# Fitting a minibinder to a Sphingomonas short-chain dehydrogenase

This site poses a mixed chemical problem: a strand with backbone groups to satisfy, nonpolar patches to cover, and polar side chains scattered among them. It belongs to a short-chain dehydrogenase from Sphingomonas sp. Leaf412, and our binder has 79 residues. All structures and binding effects here are computed, with nothing measured experimentally.

Target sequence: MMAFAVERFGFLSTVVNNAGPTALLASFDHELVNLDADLWDKAFSIQLKGTMLCCKHAVPHLQRNKGGAIVNISSMAAKLGGHMLITHQSSKAGVLALTRAVATRHGKEGIRCNAILPGFIETPAYDGMPATTREMFMRHIMAPRGGVPDDIAHMATFLASDRATFVNGTEIPVDGGYGCHDPATADFMAIGQGTDR

Starting binder: MKLTEEQIAKIQSLLLQIIQLEITIKDIQEFAEEGKLAIVRVNDKVFIANENVEEAVRILRELIESALEMLREVLREAQ

Backbone model:
Amino acid sequence: MMAFAVERFGFLSTVVNNAGPTALLASFDHELVNLDADLWDKAFSIQLKGTMLCCKHAVPHLQRNKGGAIVNISSMAAKLGGHMLITHQSSKAGVLALTRAVATRHGKEGIRCNAILPGFIETPAYDGMPATTREMFMRHIMAPRGGVPDDIAHMATFLASDRATFVNGTEIPVDGGYGCHDPATADFMAIGQGTDR
Amino acid sequence: MKLTEEQIAKIQSLLLQIIQLEITIKDIQEFAEEGKLAIVRVNDKVFIANENVEEAVRILRELIESALEMLREVLREAQ
């Protein structure tokens, strides 16, 4: 697929990798003790191995282009603990290590590799969910809104741009401050909400 | 609403899948607007951002609608 596309268009300058769980596989990823090892392998094949293969095949083309950028979409789940979806957390953490390895090996060739870690991103899918679901995330967002897909796309195009030539091998949260705060701070702020300031 | 842990995991996974697809649409659109040759991958699908943007977006939106229908089904089963 990638080689065919590059042959048609002559060169490659940018690759964006985004991989995530499938609904069927993830429905069995709710408890570690019962997590099927074959299910683990399938999830990693899609999410981490697939990202590695995409980088593997892109690098020769980026080398011929005398540089370029790889942007890997990870997740704040790579840095934070959740009680389920262990394959998602584990594979997205693996993407961070892969990002650093590619950046280190190929950076002097002008190939940059960086990761974006999205936080809570609002989509129409939340229209059918209880309002309390959205509110659980909003308590921990240190911004006046939830994220939107444009917030991630803006960072991806920036990282691929000529304005980011000294940005290499980094992990960039785009999470509205979700990962930067002491969890107890959200509770203290809620106690003071609506009181004198 | 009472949800099993399996149902919660499926809901969370569907939400993540939809977020992933929406981000991919925006990546394709934004790279195309900048005239930049970019390959945008989501799982087993590969798109070239500066070519056939409308077709790529159509394919991704069909996948989003499929995931939304599965989400609605899980929510109906929980009621």
């Amino acid at each position: 697929m990638m080689a065919f596309a590059v042959e048609r268009f002559g060169f490659l300058s940018t690759v964006v990798n985004n991989a995530g769980p499938t609904a069927l596989l993830a429905s069995f990823d709710h408890e570690l003790v019962n997590l099927d090892a074959d299910l683990w392998d399938k999830a990693f094949s899609i999410q981490l191995k697939g990202t590695m293969l995409c980088c593997k095949h892109a690098v020769p083309h980026l080398q011929r282009n005398k540089g370029g950028a790889i942007v890997n979409i990870s997740s704040m789940a790579a840095k934070l603990g959740g009680h389920m979806l262990i394959t998602h957390q584990s594979s997205k953490a693996g993407v961070l290590a892969l990002t650093r390895a590619v950046a280190t090996r190929h950076g002097k060739e002008g190939i940059r590799c960086n990761a974006i870690l999205p936080g809570f991103i609002e989509t129409p899918a939340y229209d059918g969910m209880p309002a309390t679901t959205r509110e659980m995330f909003m308590r921990h967002i240190m911004a006046p809104r939830g994220g939107v897909p444009d917030d991630i796309a803006h960072m991806a195009t920036f990282l691929a741009s000529d304005r980011a030539t000294f940005v290499n091998g980094t992990e960039i949260p785009v999470d509205g401050g979700y990962g930067c705060h002491d969890p107890a701070t959200a509770d203290f702020m809620a106690i003071g909400q609506g009181t004198d300031r | 609403m009472k949800l099993t842990e399996e149902q919660i995991a499926k809901i969370q996974s569907l939400l993540l899948q939809i977020i992933q697809l929406e981000i991919t649409i925006k990546d394709i659109q934004e790279f195309a607007e900048e005239g930049k040759l970019a390959i945008v991958r989501v799982n087993d699908k590969v798109f070239i951002a500066n070519e056939n943007v409308e077709e790529a977006v159509r394919i991704l939106r069909e996948l989003i609608e499929s995931a939304l229908e599965m989400l609605r089904e899980v929510l109906r089963e929980a009621q």

The binder lays its first helix across the site and pairs its first strand with target residues Thr14 to Asn18. Each variant is made from, and compared with, the best design so far, called the parent.

## E6L, I18L, I19P and Q20F

This variant's affinity is estimated to be far lower than the parent's. Binder Phe20 reaches more target residues than glutamine but gives up hydrogen bonds to Asn18 and Gly20. Binder Leu6 and Leu18 make poorer contact, and Pro19 probably strains the first helix. Any of these could contribute.

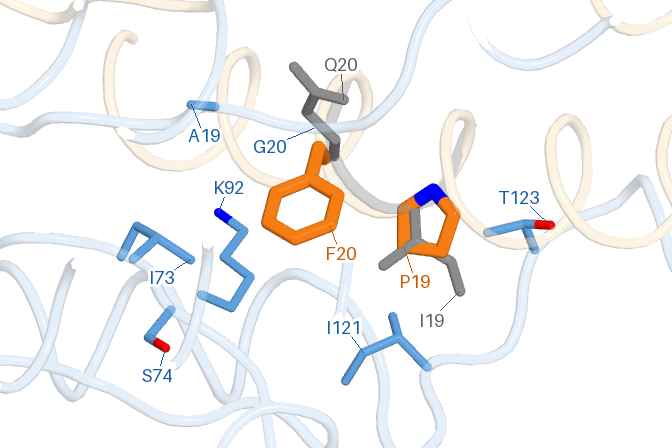
Q20F and I19P near target Gly20, Ile73 and Ile121, with old side chains gray, new ones orange and target residues blue. In every panel, a dashed line is a polar contact in that particular model; the text counts only contacts that most of the models share.

## I23T, D27S, F31L and N43D

These substitutions leave predicted binding basically where it was, so the parent stays. The smaller helix side chains pack less, and binder loop residue 43 loses its backbone pairing with target Asn18. New pairing between binder Leu37 and target Ser13 may compensate.

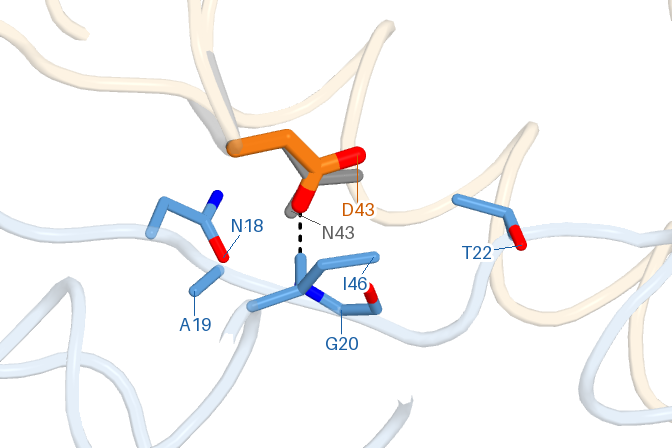
N43D beside target Asn18, Gly20 and Ile46.

## E6Y, L15Y, E30D and R41D

According to the model, this set decreases binding. In the parent's strand, Arg41 pairs with target Val16 and Asn18 and hydrogen-bonds to Ile46 and Thr51; aspartate only rests against target Gly50. Binder Asp30 also loses hydrogen bonds, and the pose shifts. The tyrosines' new contacts apparently cannot make up the difference.

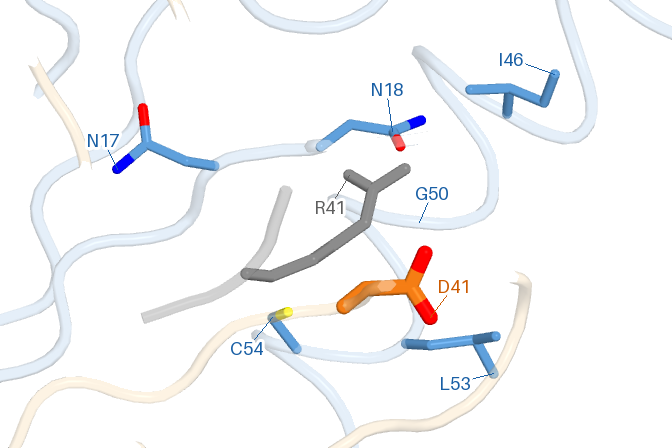
R41D near target Asn18, Ile46 and Gly50, with the old binder overlaid on the new pose.

## L14Q, K26R, E34Y and I48E

For this binder, predicted association is strongly disfavored relative to the parent. Its Arg26 preserves the salt bridge to target Asp150, but Gln14 loosens from target Ala23, and Glu48, on the second strand, leaves target Ala5 and Phe9. The binder shifts, plausibly because polar groups suit these nonpolar patches poorly.

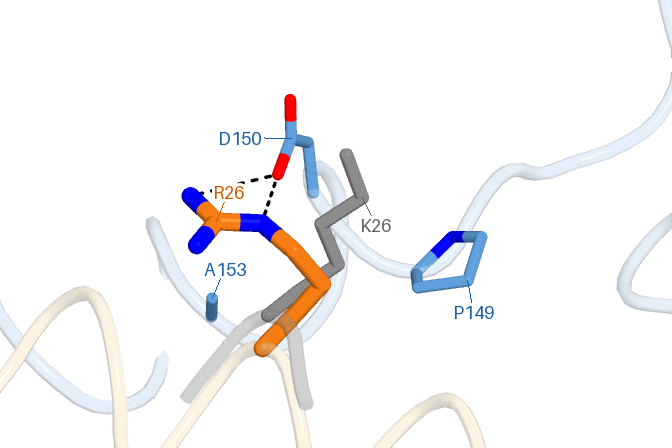
K26R beside target Pro149, Asp150 and Ala153.

## I19W and R41I

The prediction marks this pair as strongly affinity-reducing. The parent's Ile19 sits against target Ile121, and its Arg41 is extensively hydrogen-bonded. The variant cannot be placed reliably, so there are no new contacts to explain the loss.

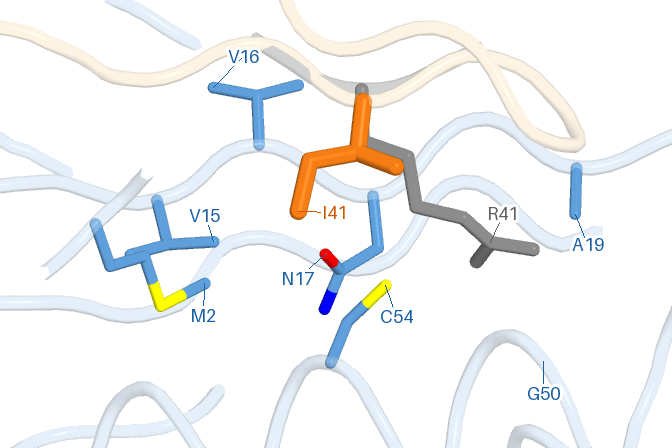
R41I in an uncertain placement near target Val16, Gly50 and Cys54.

## E5P and A38S

This variant is one to drop, with weaker predicted binding. Near the start of the binder's helix, Pro5 keeps target His30 but loses Met84. In the loop, Ser38 only grazes target Thr14, and nearby binder Lys36 loses its hydrogen bond to target Ala160. Neither substitution can be singled out.

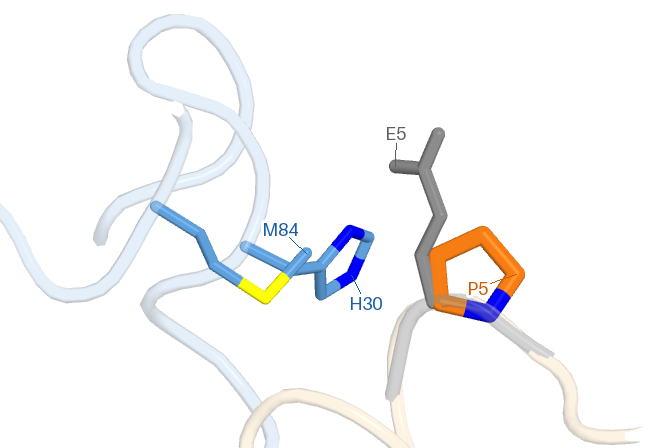
E5P beside target His30 and Met84.

## E22L and E51D

Estimated affinity is close to that of the parent, which is retained. Binder Leu22 adds contact with target Thr123, and Asp51 forms a salt bridge to target Arg8. Packing lost elsewhere, including binder Ile18 against target Ala125, may cancel these gains.

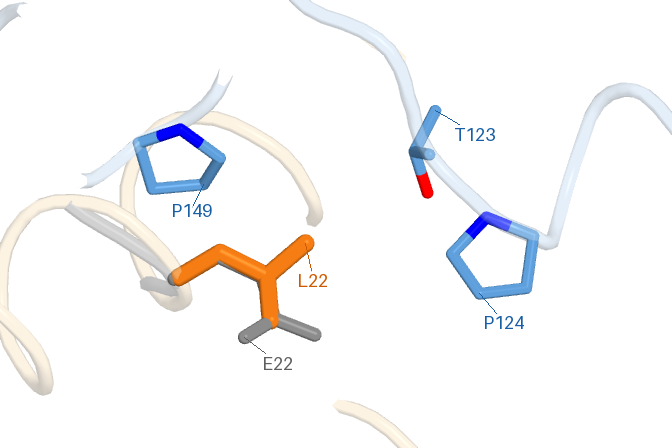
E22L beside target Thr123, Pro124 and Pro149.

## L16F and A38L

This pair pushes predicted binding sharply downward. Binder Phe16 trades target Pro21 for Leu85 while keeping His88, and binder Leu38 has no stable partner where alanine met target Thr14. Hydrogen bonds to target Asn18 and Ala160 also go, suggesting that the added bulk disturbs the fit.

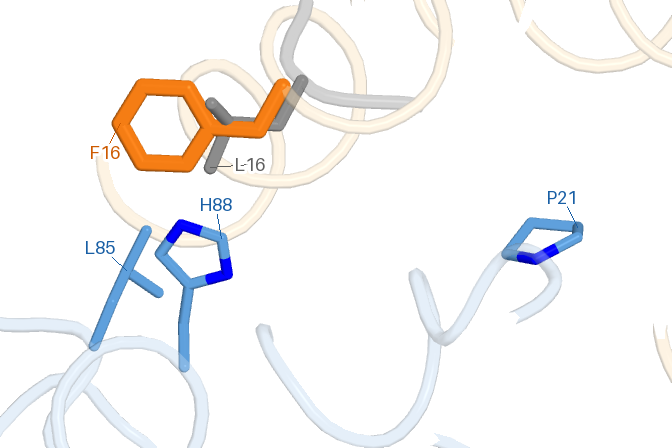
L16F among target Pro21, Leu85 and His88.

## E6Y, Q17I, E30S and L71I

In the model, these substitutions greatly decrease binding. Binder Ile17 finds target Leu25 and Ala26, but neighboring helix contacts rearrange. Binder Ser30 lacks glutamate's hydrogen bonds to target His154 and Thr157, and Ile71, on the second helix, loses target Ala125. The damage may be cumulative.

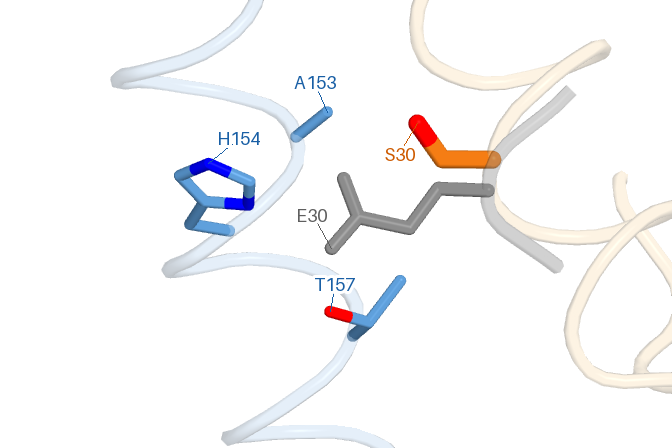
E30S facing target Ala153, His154 and Thr157.

## Q20S and E22Y

With this pair, predicted association is favored over the parent, and the variant takes its place. Binder Tyr22 spans target Thr123, Pro124 and Pro149, where glutamate met only Pro149. Ser20 sheds glutamine's other contacts but keeps the backbone hydrogen bond to target Asn18. Aromatic rings pack well against prolines, a plausible source of the gain, though the smaller serine may also help.

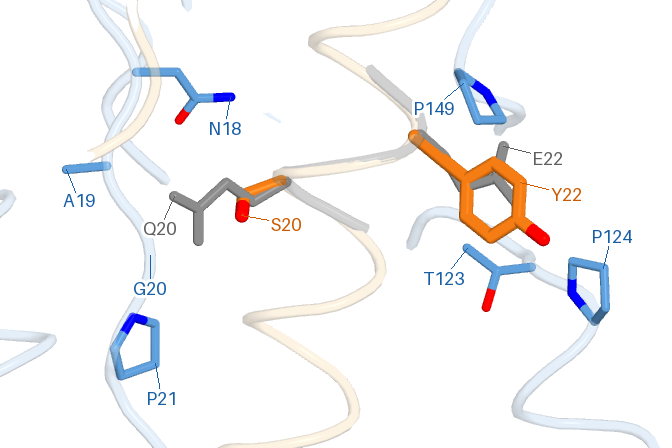
Q20S and E22Y with target Asn18, Thr123, Pro124 and Pro149.

## E6P, K10G, E30K and R41M

This set is predicted to be affinity-reducing. Binder Met41 preserves the strand pairing but loses arginine's hydrogen bonds to target Ile46 and Thr51. Lys30 loses those to target His154 and Thr157, and the salt bridge from binder Lys26 to target Asp150 disappears. Proline and glycine may also destabilize the helix.

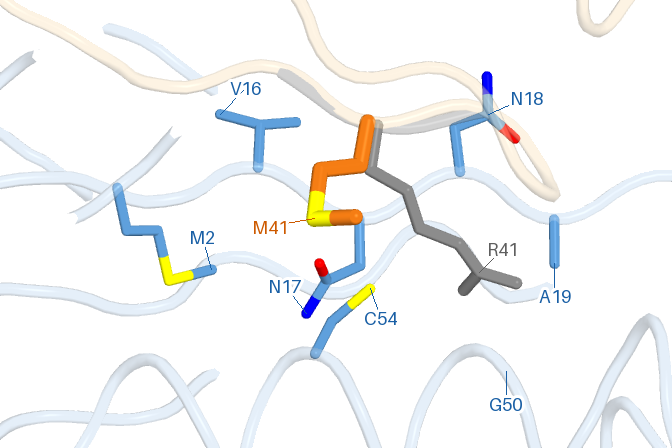
R41M near target Val16, Asn18 and Cys54.

## Q12E, E30A, I39L and E51Q

The prediction shows no real gain or loss, and the parent stays. Binder Leu39 maintains backbone pairing with target Thr14 and Val16. Ala30 gives up its hydrogen bonds and Gln51 the salt bridge to target Arg8, which suggests these polar contacts are dispensable.

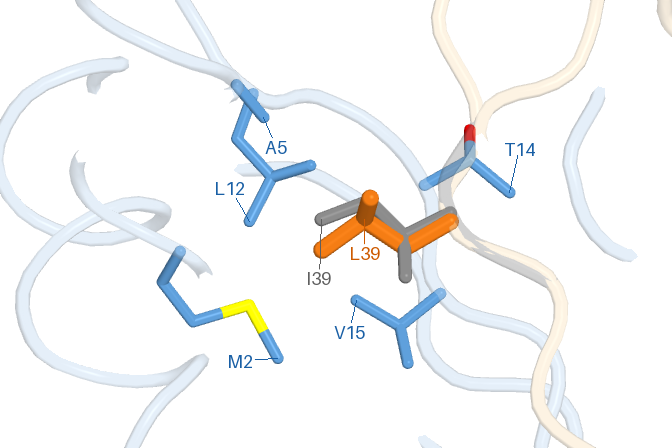
I39L among target Met2, Leu12, Thr14 and Val15.

## K10L and L37P

Affinity is estimated to be near the parent's, so neither substitution is adopted here. Binder Leu10 adds packing against target Ala23. In the loop, Pro37 keeps target Phe11 but loses Phe9 and the backbone hydrogen bond to Ser13. The effects may offset each other.

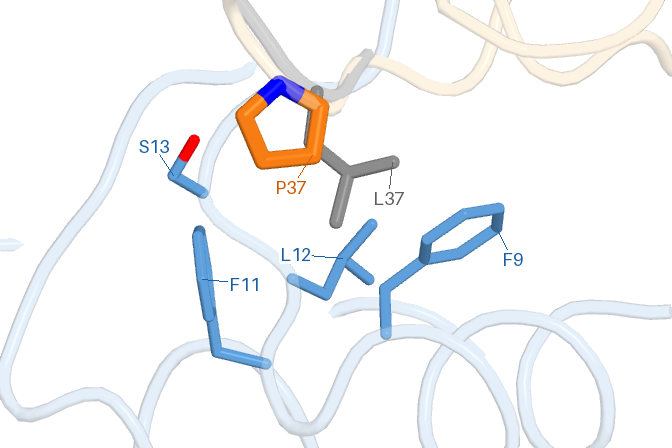
L37P beside target Phe9, Phe11 and Ser13.

## L16Q and R41P

Together these drive modelled binding steeply down. Binder Pro41 has no amide hydrogen to donate, and both the pairing with target Val16 and Asn18 and arginine's side-chain hydrogen bonds vanish. Gln16 hydrogen-bonds to target His88 but leaves Pro21, and the binder moves. Disruption of the strand is a likely cause.

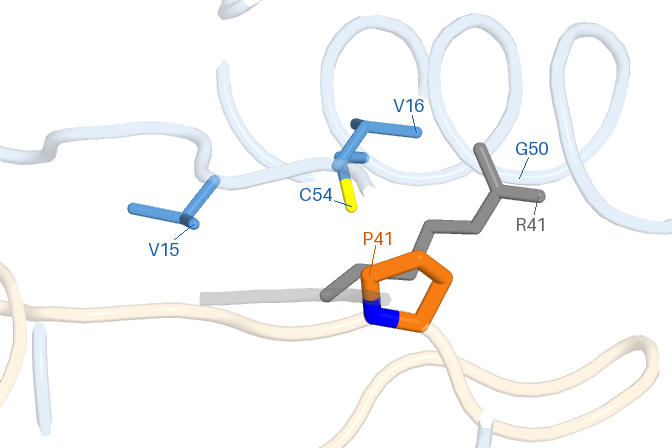
R41P near target Val16, Gly50 and Cys54, with the old binder overlaid on the new pose.

## E5P, D27L, L37P and V42Q

According to the model, this combination increases binding, and it becomes the parent. On the binder's helix, Leu27 packs against target Val16 and Ala153, nonpolar residues that aspartate scarcely reached. On its strand, Gln42 replaces valine's packing against target Asn18 with a hydrogen bond, and binder Thr24 gains one there too. Both prolines lose contacts and appeared earlier in variants that brought no gain, so Leu27 and Gln42 seem the likelier contributors, though neither is isolated.

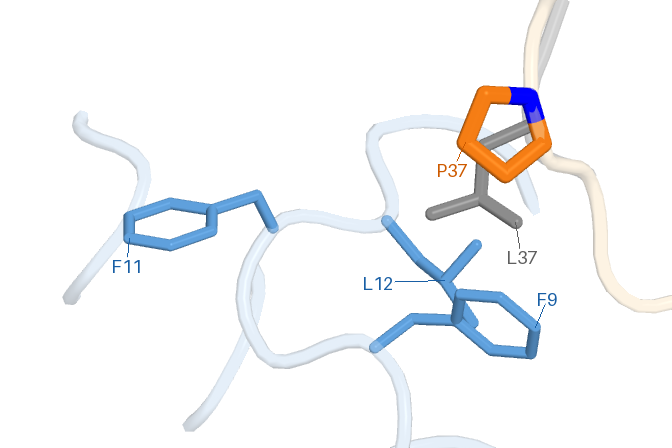
L37P with target Phe9, Phe11 and Leu12.

## K10L and I19E

For the binder carrying this pair, predicted association is on par with the parent, which stands. Its Leu10 again reaches target Ala23, while Glu19 still lies against target Ile121, perhaps using its methylene groups in place of isoleucine's.

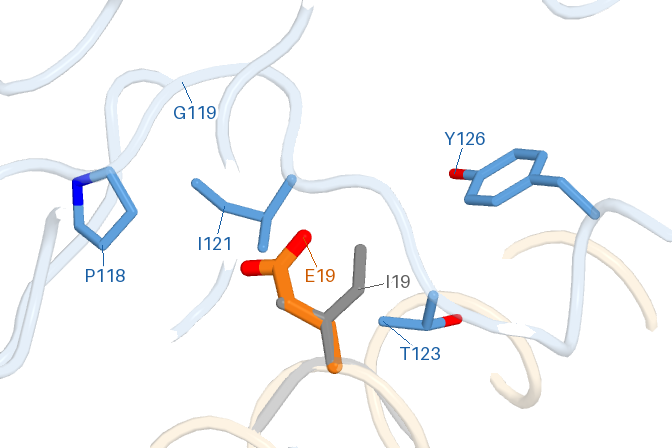
I19E near target Ile121, Thr123 and Tyr126.

## What this target wants from a binder

The best design carries E5P, Q20S, E22Y, D27L, L37P and V42Q. It is predicted to bind better than the start, with a confidently modelled interface.

Final binder: MKLTPEQIAKIQSLLLQIISLYITIKLIQEFAEEGKPAIVRQNDKVFIANENVEEAVRILRELIESALEMLREVLREAQ

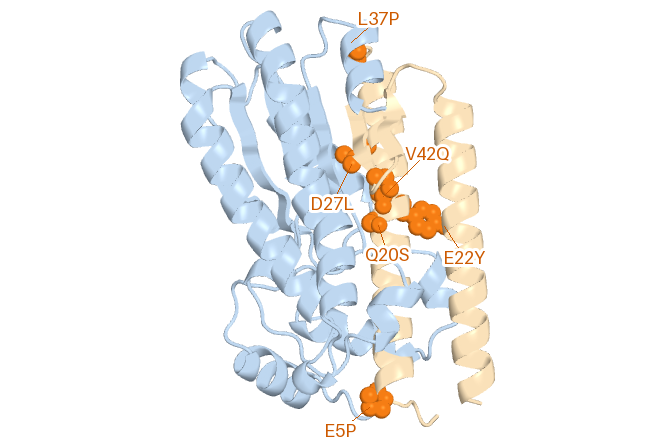
The final complex, with the target pale blue, the binder pale orange and side chains changed from the start as orange spheres.

The predictions favor a binder whose residues 39 to 43 pair with the target strand. Position 39 accepts isoleucine or leucine. Arginine looks best at 41, reaching target Ile46 and Thr51: every variant replacing it fares worse, although each carries other substitutions.

Along the binder's helix, the favored combinations put an aromatic ring at 22 against the target's prolines with a small residue at 20, and an aliphatic side chain at 27 with a hydrogen-bonding glutamine at strand position 42. Keeping binder Leu14, Leu16 and Ile48 nonpolar and no larger, and Ala38 small, appears prudent. Positions 10, 30 and 51 seem more forgiving, and 19 tolerates glutamate.

The predictions argue against proline in the paired strand or mid-helix, though it is accommodated at the helix start and in the loop. They also caution against extra bulk at 16, 19, 20 or 38, even where a larger side chain reaches more of the target.